# Side-chain requirements of a minibinder against endonuclease YncB

The target is endonuclease YncB (thermonuclease family) from Hyphomicrobiales.

Target sequence: MRLPRLLLIIPLLFALPSGEMSAQAADTNWPICGRGKRITCIVDGDTFWMDRVKYRLQGVNAPEAGDGARCAKERNMADAATVRLQELMQRPGLTFQRRGNDRYGRVLVTVRTADGEDVAALMVKSGHGRTYYGGYHDPMEWCRY

Starting binder sequence: GYYDPPYNPNATAAEAMAFYRGMFEYMRRFGLTVEDSARYERRHAMPEERPYLEAVIAEFRRR

Predicted starting complex, target first:
Amino acid sequence: MRLPRLLLIIPLLFALPSGEMSAQAADTNWPICGRGKRITCIVDGDTFWMDRVKYRLQGVNAPEAGDGARCAKERNMADAATVRLQELMQRPGLTFQRRGNDRYGRVLVTVRTADGEDVAALMVKSGHGRTYYGGYHDPMEWCRY
Amino acid sequence: GYYDPPYNPNATAAEAMAFYRGMFEYMRRFGLTVEDSARYERRHAMPEERPYLEAVIAEFRRR
């Protein structure tokens, strides 16, 4: 007695995620931003330019660099965070996913390493930022502690 | 930033003004001056919102 082959037809076509996926990173040279026109460069630990577009790394808040820093401690921590993000962004095989825009017209972006780690999470894990998703926070937090 | 809410492309002029007023009031609670807040917001404000930011800066300087 042959049992009919049960074809389990899953009627749900799981469509590929329709979220925007940017191309793989094409440029492994990520200088720290200087004066002048910004093309591709690191601003600070949570902000960078790529192909003339300003991006905000979603999931982390880093200390403010330069004239944005409230104290010497914050400025020093920001310098360290800027270098750390530069190191991570210079890795091959990064992927970028746009998440929308913030109030300042920056593109919110998730960046992942080739092995799938979230760059914002790596920044937090290494002590170069704190987890952040857009709520209010203490503007002096890097100076008090 | 001190508060980085999502972009609202349908924000009115009144809503943009209210955002910058709220930011300046919030920063003041932490002892930041009008000039401290102005320096930060001028670095980040979208060009089309710049007039609202400058109006709020002028407003707070008069207080």

All structures and effects on binding are computed predictions, not measurements.

## The amino-terminal loop and the region between the first two helices

The first candidate carries p.Thr in place of tyrosine in the binder's amino-terminal loop (p.Tyr3Thr). The starting design cannot be placed reliably on the target, so the tyrosine's contacts are unknown. With this substitution, the predicted interaction is greatly reinforced, and the candidate becomes the reference, on which subsequent substitutions are made. Thr3 rests against target Gly134, suggesting that a smaller side chain lets the two loops approach.

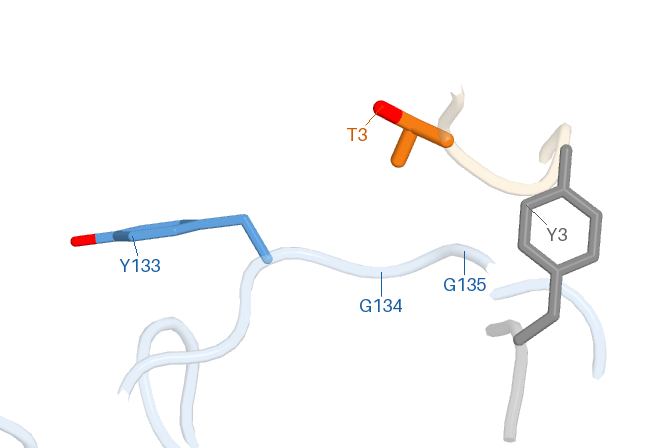
p.Tyr3Thr near target Tyr133, Gly134 and Gly135, with the earlier binder superposed on the new pose (old side chain gray, new orange, target blue). These views use one predicted model apiece and draw its polar contacts as dashes; the text follows the consensus of the predictions, so the two can differ.

In helix 1, p.Phe30Asn replaces a ring lying against target Asp138 and Pro139. Affinity is estimated to be far below that of the reference. No reliable binding mode emerges, perhaps because a short, polar amide covers the proline poorly.

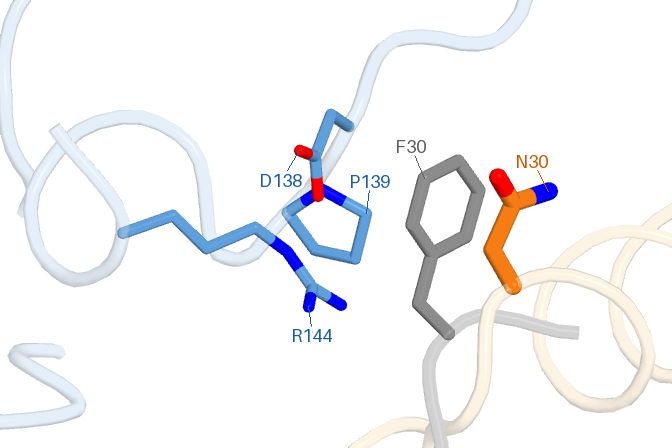
p.Phe30Asn with target Asp138, Pro139 and Arg144.

In helix 2, p.Asp36Gln neutralizes a residue that only grazes target Arg70. This candidate is predicted to bind better and becomes the reference. Gln36 remains just as peripheral, and binder Met23 loses its packing against target Tyr136, so the contacts do not explain the gain.

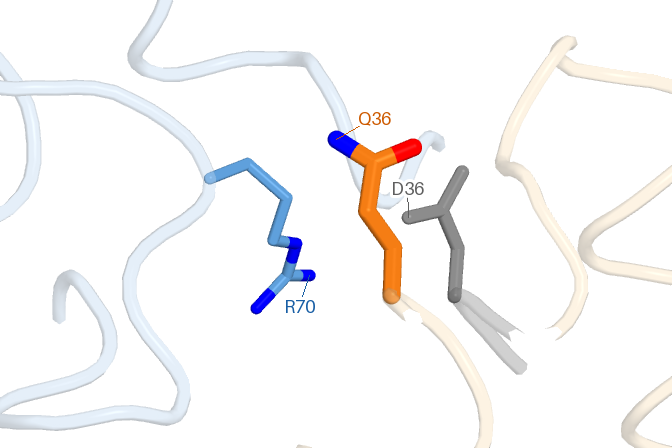
p.Asp36Gln beside target Arg70.

Between these helices, p.Leu32Phe enlarges a side chain seated on target Pro139 and Met140. Modelled binding after the substitution is much weaker. The complex loses its defined arrangement, suggesting that this site cannot accommodate a rigid, bulkier ring.

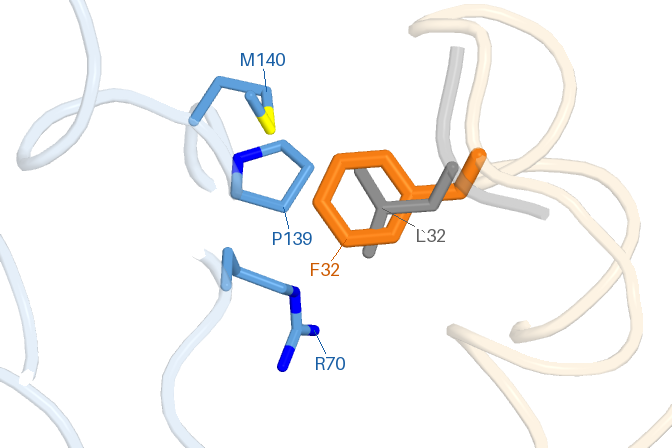
p.Leu32Phe with target Arg70, Pro139 and Met140.

## The target loops around Tyr104 and Pro139

The substitution p.Met23Leu alters a helix 1 residue in marginal contact with target Tyr104 and Tyr136. Set against the reference, its predicted binding is markedly inferior. Leu23 meets Tyr136 and hydrogen-bonds to it through its own backbone, but the binder shifts. Although binder Tyr40 gains contact with target Tyr104, binder Asp4, Phe19 and Tyr26 lose interactions with target Arg103, Tyr104 and His137, respectively. Flexible methionine may fit where branched leucine forces a rearrangement.

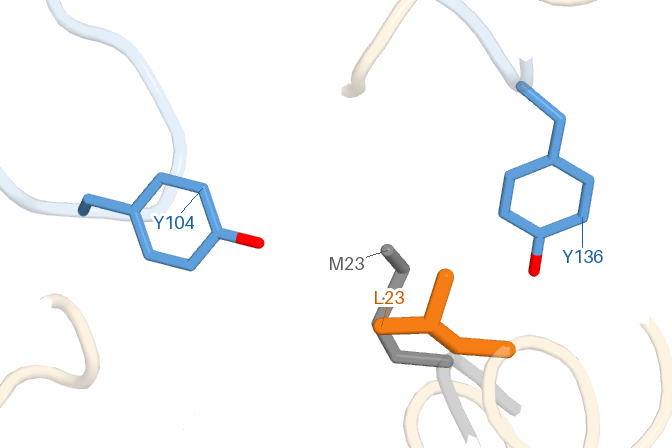
p.Met23Leu with target Tyr104 and Tyr136.

After helix 2, p.Ala45Thr adds bulk to a loop residue at the edge of target Tyr104. The change undermines the computed interaction. Thr45 makes no closer contact, and the pose moves: binder Tyr2 and Thr3 engage target Gly135 and Tyr132, while packing against target Arg103 and Tyr104 diminishes. A β-branched residue may distort this loop.

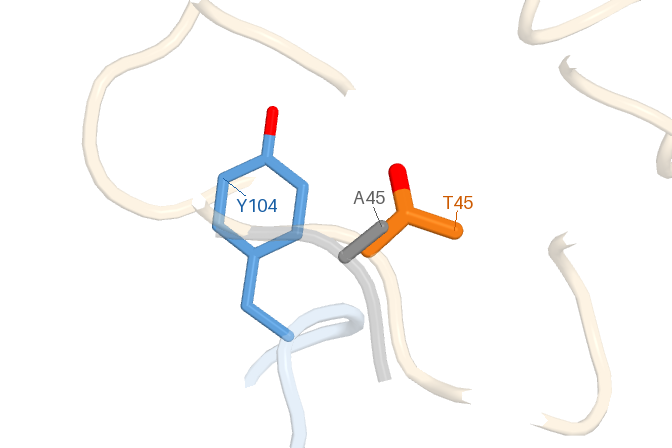
p.Ala45Thr beside target Tyr104.

With p.Phe30Glu, an acid replaces the ring covering target Asp138 and Pro139. Estimated affinity is lower than that of the reference. Glu30 retains the proline contact and its backbone hydrogen-bonds to target Arg144, but its carboxylate lies near Asp138, where repulsion probably outweighs that addition.

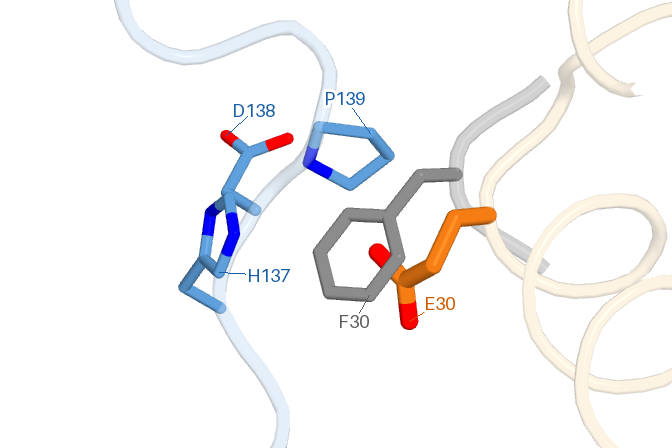
p.Phe30Glu with target His137, Asp138 and Pro139.

The candidate p.Ala16Gln lengthens a helix 1 residue that scarcely reaches target Arg103. It is expected to bind far worse. No dependable pose is obtained, possibly because glutamine lacks room here or disturbs the binder's own packing.

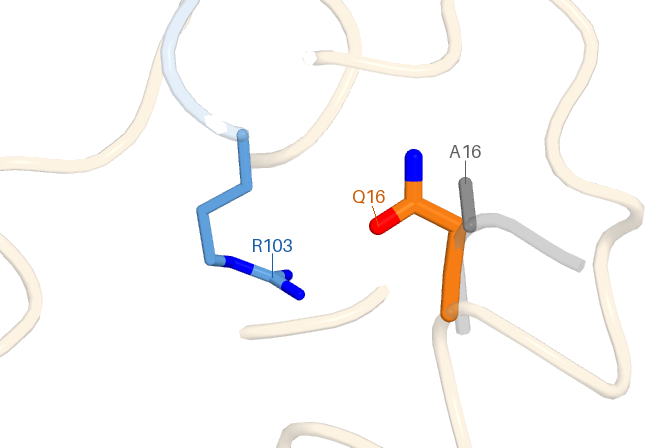
p.Ala16Gln beside target Arg103.

In the amino-terminal loop, p.Pro5Asp replaces a proline that skims target Asp102 and Arg103. Predicted binding after this change is weaker. Asp5 forms a main-chain hydrogen bond with Arg103, and binder Tyr2 gains bonds to target Tyr132 and Gly135, yet the binder moves and its Asp4 leaves Arg103. Proline's rigidity may be worth more than the added bonds.

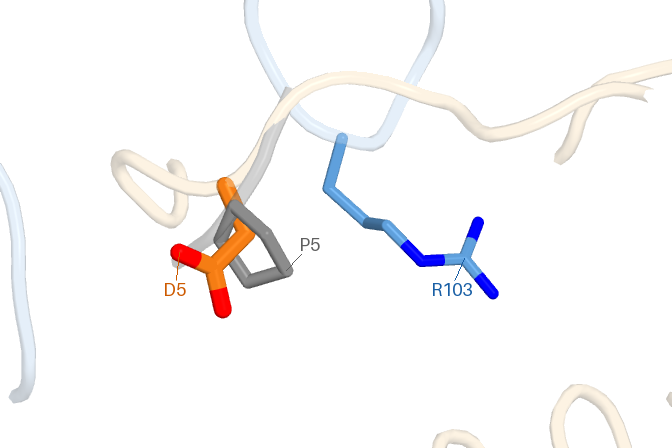
p.Pro5Asp beside target Arg103.

The substitution p.Phe30His puts an imidazole in place of the phenyl ring on target Asp138 and Pro139. Compared with the reference, its computed binding is essentially indistinguishable, and it is not carried forward. His30 still lies against Pro139. Taken with the asparagine and glutamate variants, this suggests that a flat ring over the proline is what matters.

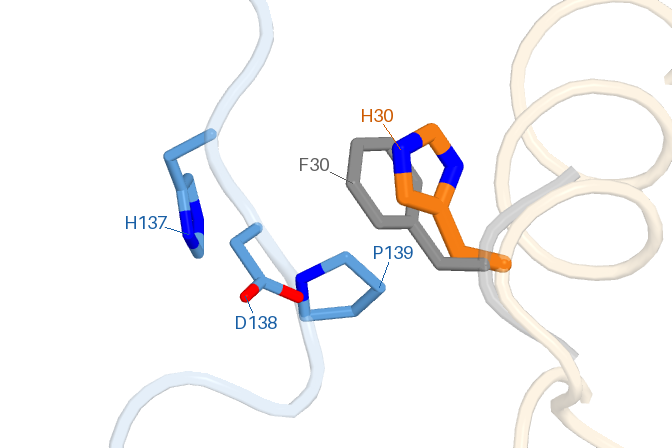
p.Phe30His with target His137, Asp138 and Pro139.

In helix 1, p.Phe19Glu introduces a charge where phenylalanine lies against target Arg103 and Tyr104. The modelled interaction is severely undermined, and the binder can no longer be placed with confidence. Although glutamate could in principle pair with arginine, this site appears to need a broad nonpolar surface.

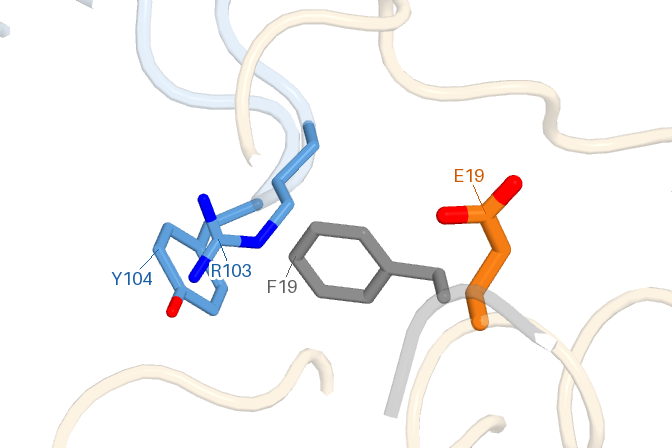
p.Phe19Glu with target Arg103 and Tyr104.

## The binder's loops and the adjoining helical face

Near the amino terminus, p.Tyr2Glu replaces a ring in contact with target Tyr136. Affinity is estimated to fall below that of the reference. Glu2 only brushes target Gly134 and Gly135, making lost aromatic packing the likely cause.

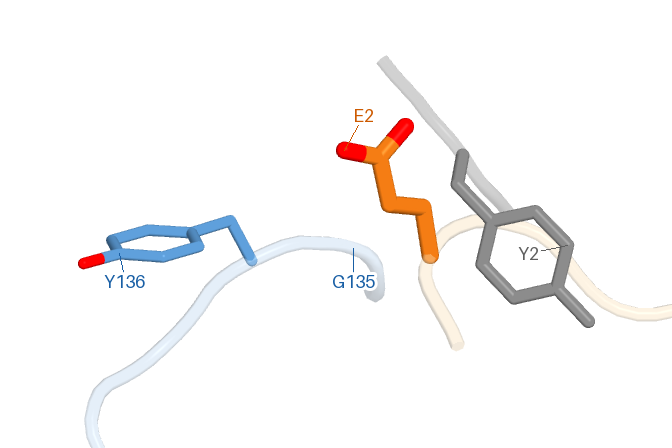
p.Tyr2Glu with target Gly135 and Tyr136.

Further along, p.Pro6Val changes a residue lightly touching target Asn101, Asp102 and Arg103. This candidate is predicted to bind worse. Val6 keeps the same faint contacts, but binder Asp4 no longer rests on Arg103, so the proline may help hold the loop in shape.

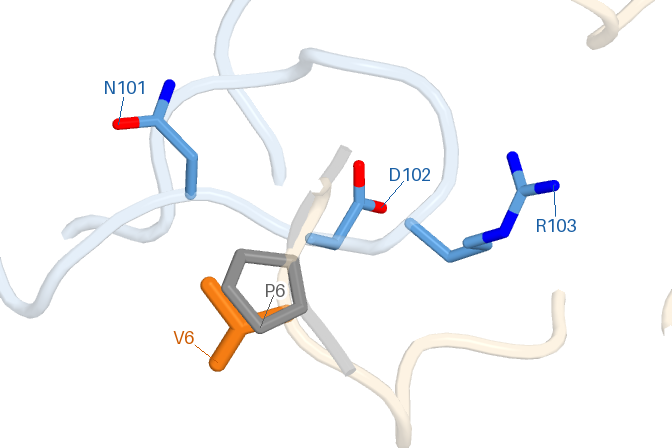
p.Pro6Val with target Asn101, Asp102 and Arg103.

In the loop after helix 2, p.Met46Pro replaces a side chain leaning on target Tyr104. Computed binding is much weaker afterwards, with no trustworthy pose. Proline both shortens the nonpolar side chain and constrains the backbone, and either effect could be responsible.

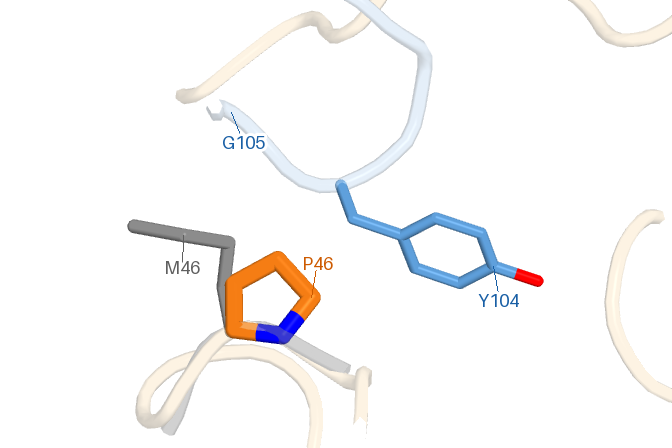
p.Met46Pro with target Tyr104 and Gly105.

The candidate p.Asp4Phe exchanges an acidic loop residue, which lies against target Arg103, for an aromatic one. Set against the reference, its predicted binding is far superior, and it becomes the new reference. Phe4 keeps the Arg103 contact and also reaches target Gly135 and Tyr136. Binder Tyr2 gains a main-chain hydrogen bond with Gly135, while binder Met23 and Met27 settle onto target Tyr136 and Pro139, respectively. By bridging two target loops, the ring probably helps seat helix 1 as well.

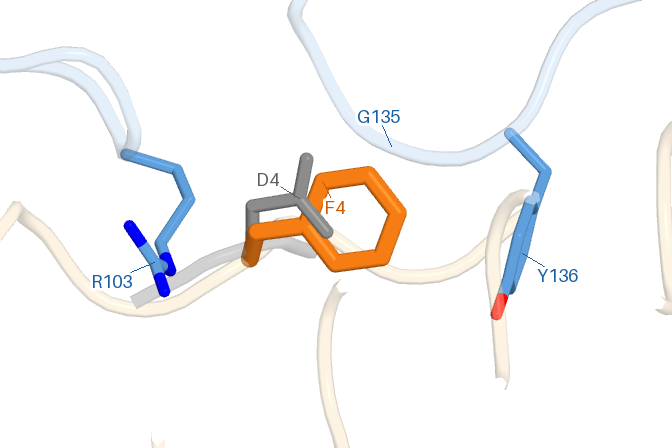
p.Asp4Phe with target Arg103, Gly135 and Tyr136.

The substitution p.Tyr7Gln alters a residue that covers target Gly105 and shares a main-chain hydrogen bond with target Asp102. It strongly undermines the predicted interaction, leaving the binding mode unresolved. Glutamine could make the same backbone bond, which suggests that the ring is needed to position this segment.

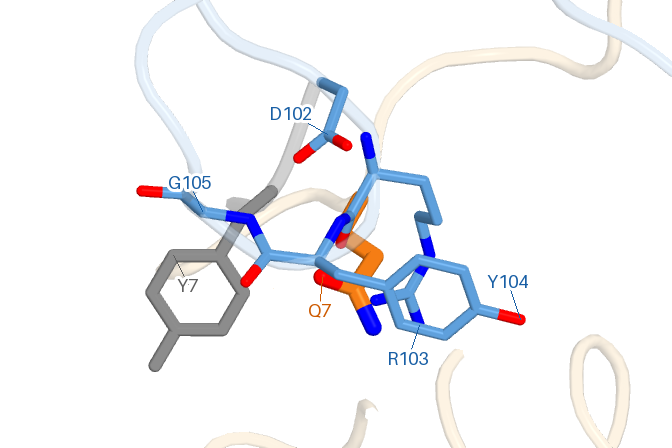
p.Tyr7Gln, superposed on the earlier design's pose, with target Asp102, Arg103, Tyr104 and Gly105.

In helix 1, p.Tyr20Phe removes the hydroxyl from a residue on the fringe of target Arg103 and Tyr104. Estimated affinity is far lower than that of the reference, and no convincing complex forms. Such slight contacts do not account for the loss, although the hydroxyl might support the binder's own structure.

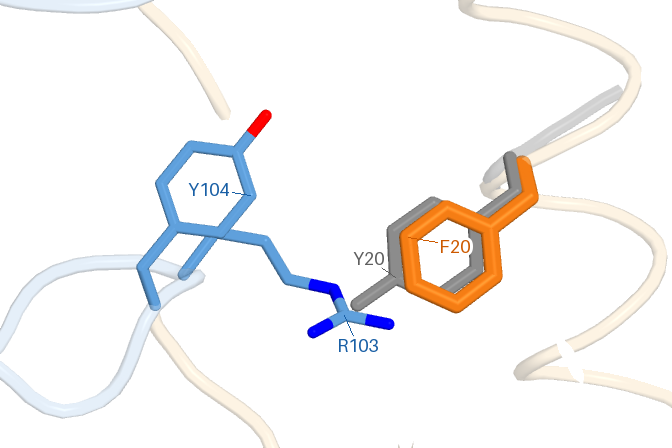
p.Tyr20Phe, superposed on the earlier design's pose, with target Arg103 and Tyr104.

With p.Leu32Glu, a carboxylate enters the site where leucine now contacts target Arg70, Pro139 and Met140. The candidate is expected to bind much worse. Glu32 stays on Pro139 and forms a salt bridge with Arg70, which binder Gln36 also engages. However, the Met140 contact disappears, as does the hydrogen bond from binder Tyr26 to the backbone of target His137. The new polar interactions apparently cannot replace leucine's close nonpolar fit.

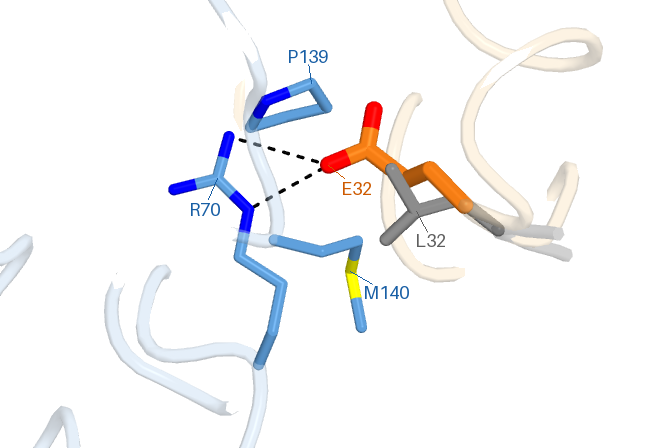
p.Leu32Glu with target Arg70, Pro139 and Met140.

The substitution p.Phe4Leu places a smaller hydrophobic group where the ring spans target Arg103, Gly135 and Tyr136. Modelled binding after this change is weaker. Leu4 retains only Tyr136, although binder Tyr7 now meets Arg103. Leucine seems to lack the reach to bridge both loops.

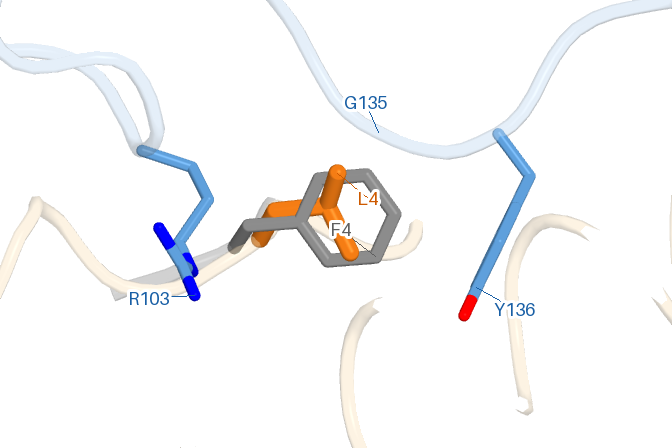
p.Phe4Leu with target Arg103, Gly135 and Tyr136.

## The interface as a whole

The best design of the series is p.Tyr3Thr + p.Asp4Phe + p.Asp36Gln, which has a confidently modelled interface and is predicted to bind far better than the starting design.

Final binder sequence: GYTFPPYNPNATAAEAMAFYRGMFEYMRRFGLTVEQSARYERRHAMPEERPYLEAVIAEFRRR

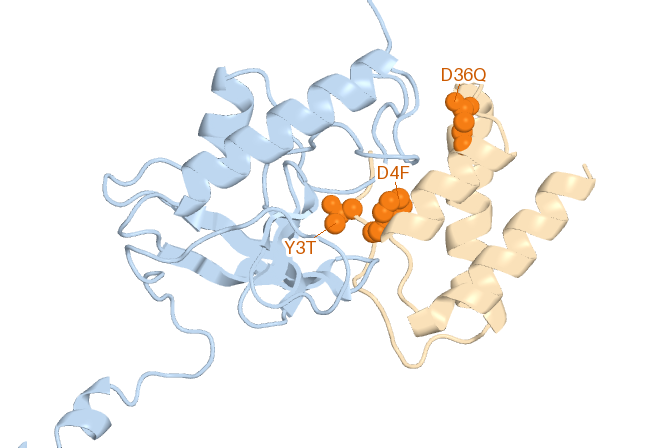
The final complex, with the target pale blue, the binder pale orange and side chains that differ from the start as orange spheres.

The predictions favor a binder that covers two target loops, one bearing Arg103 and Tyr104 and the other spanning Gly134 to Met140, with well-fitted aromatic and nonpolar groups. On the binder, this means phenylalanine at position 4 to bridge them, with Tyr7, Phe19 and Met46 around the first loop. The second is best served by threonine rather than tyrosine at binder position 3, tyrosine at 2, methionine at 23, phenylalanine or histidine at 30, and leucine at 32. Glutamine is preferred to aspartate at 36.

Polar contacts surround this surface in the model, although none of the following is tested by substitution. Binder Arg43 forms salt bridges with target Asp44 and Glu64, and binder Glu49 with target Arg103. Binder Tyr26, Arg39, Glu41 and His44 hydrogen-bond to target His137, Asp67, Tyr104 and Glu64, respectively.

The predictions disfavor glutamate at binder positions 2, 19, 30 and 32, even where a target arginine is close. They also argue against enlarging the binder's Ala16, Leu32 or Ala45, replacing its Pro5 or Pro6, introducing proline at 46, or removing the hydroxyl of its Tyr20.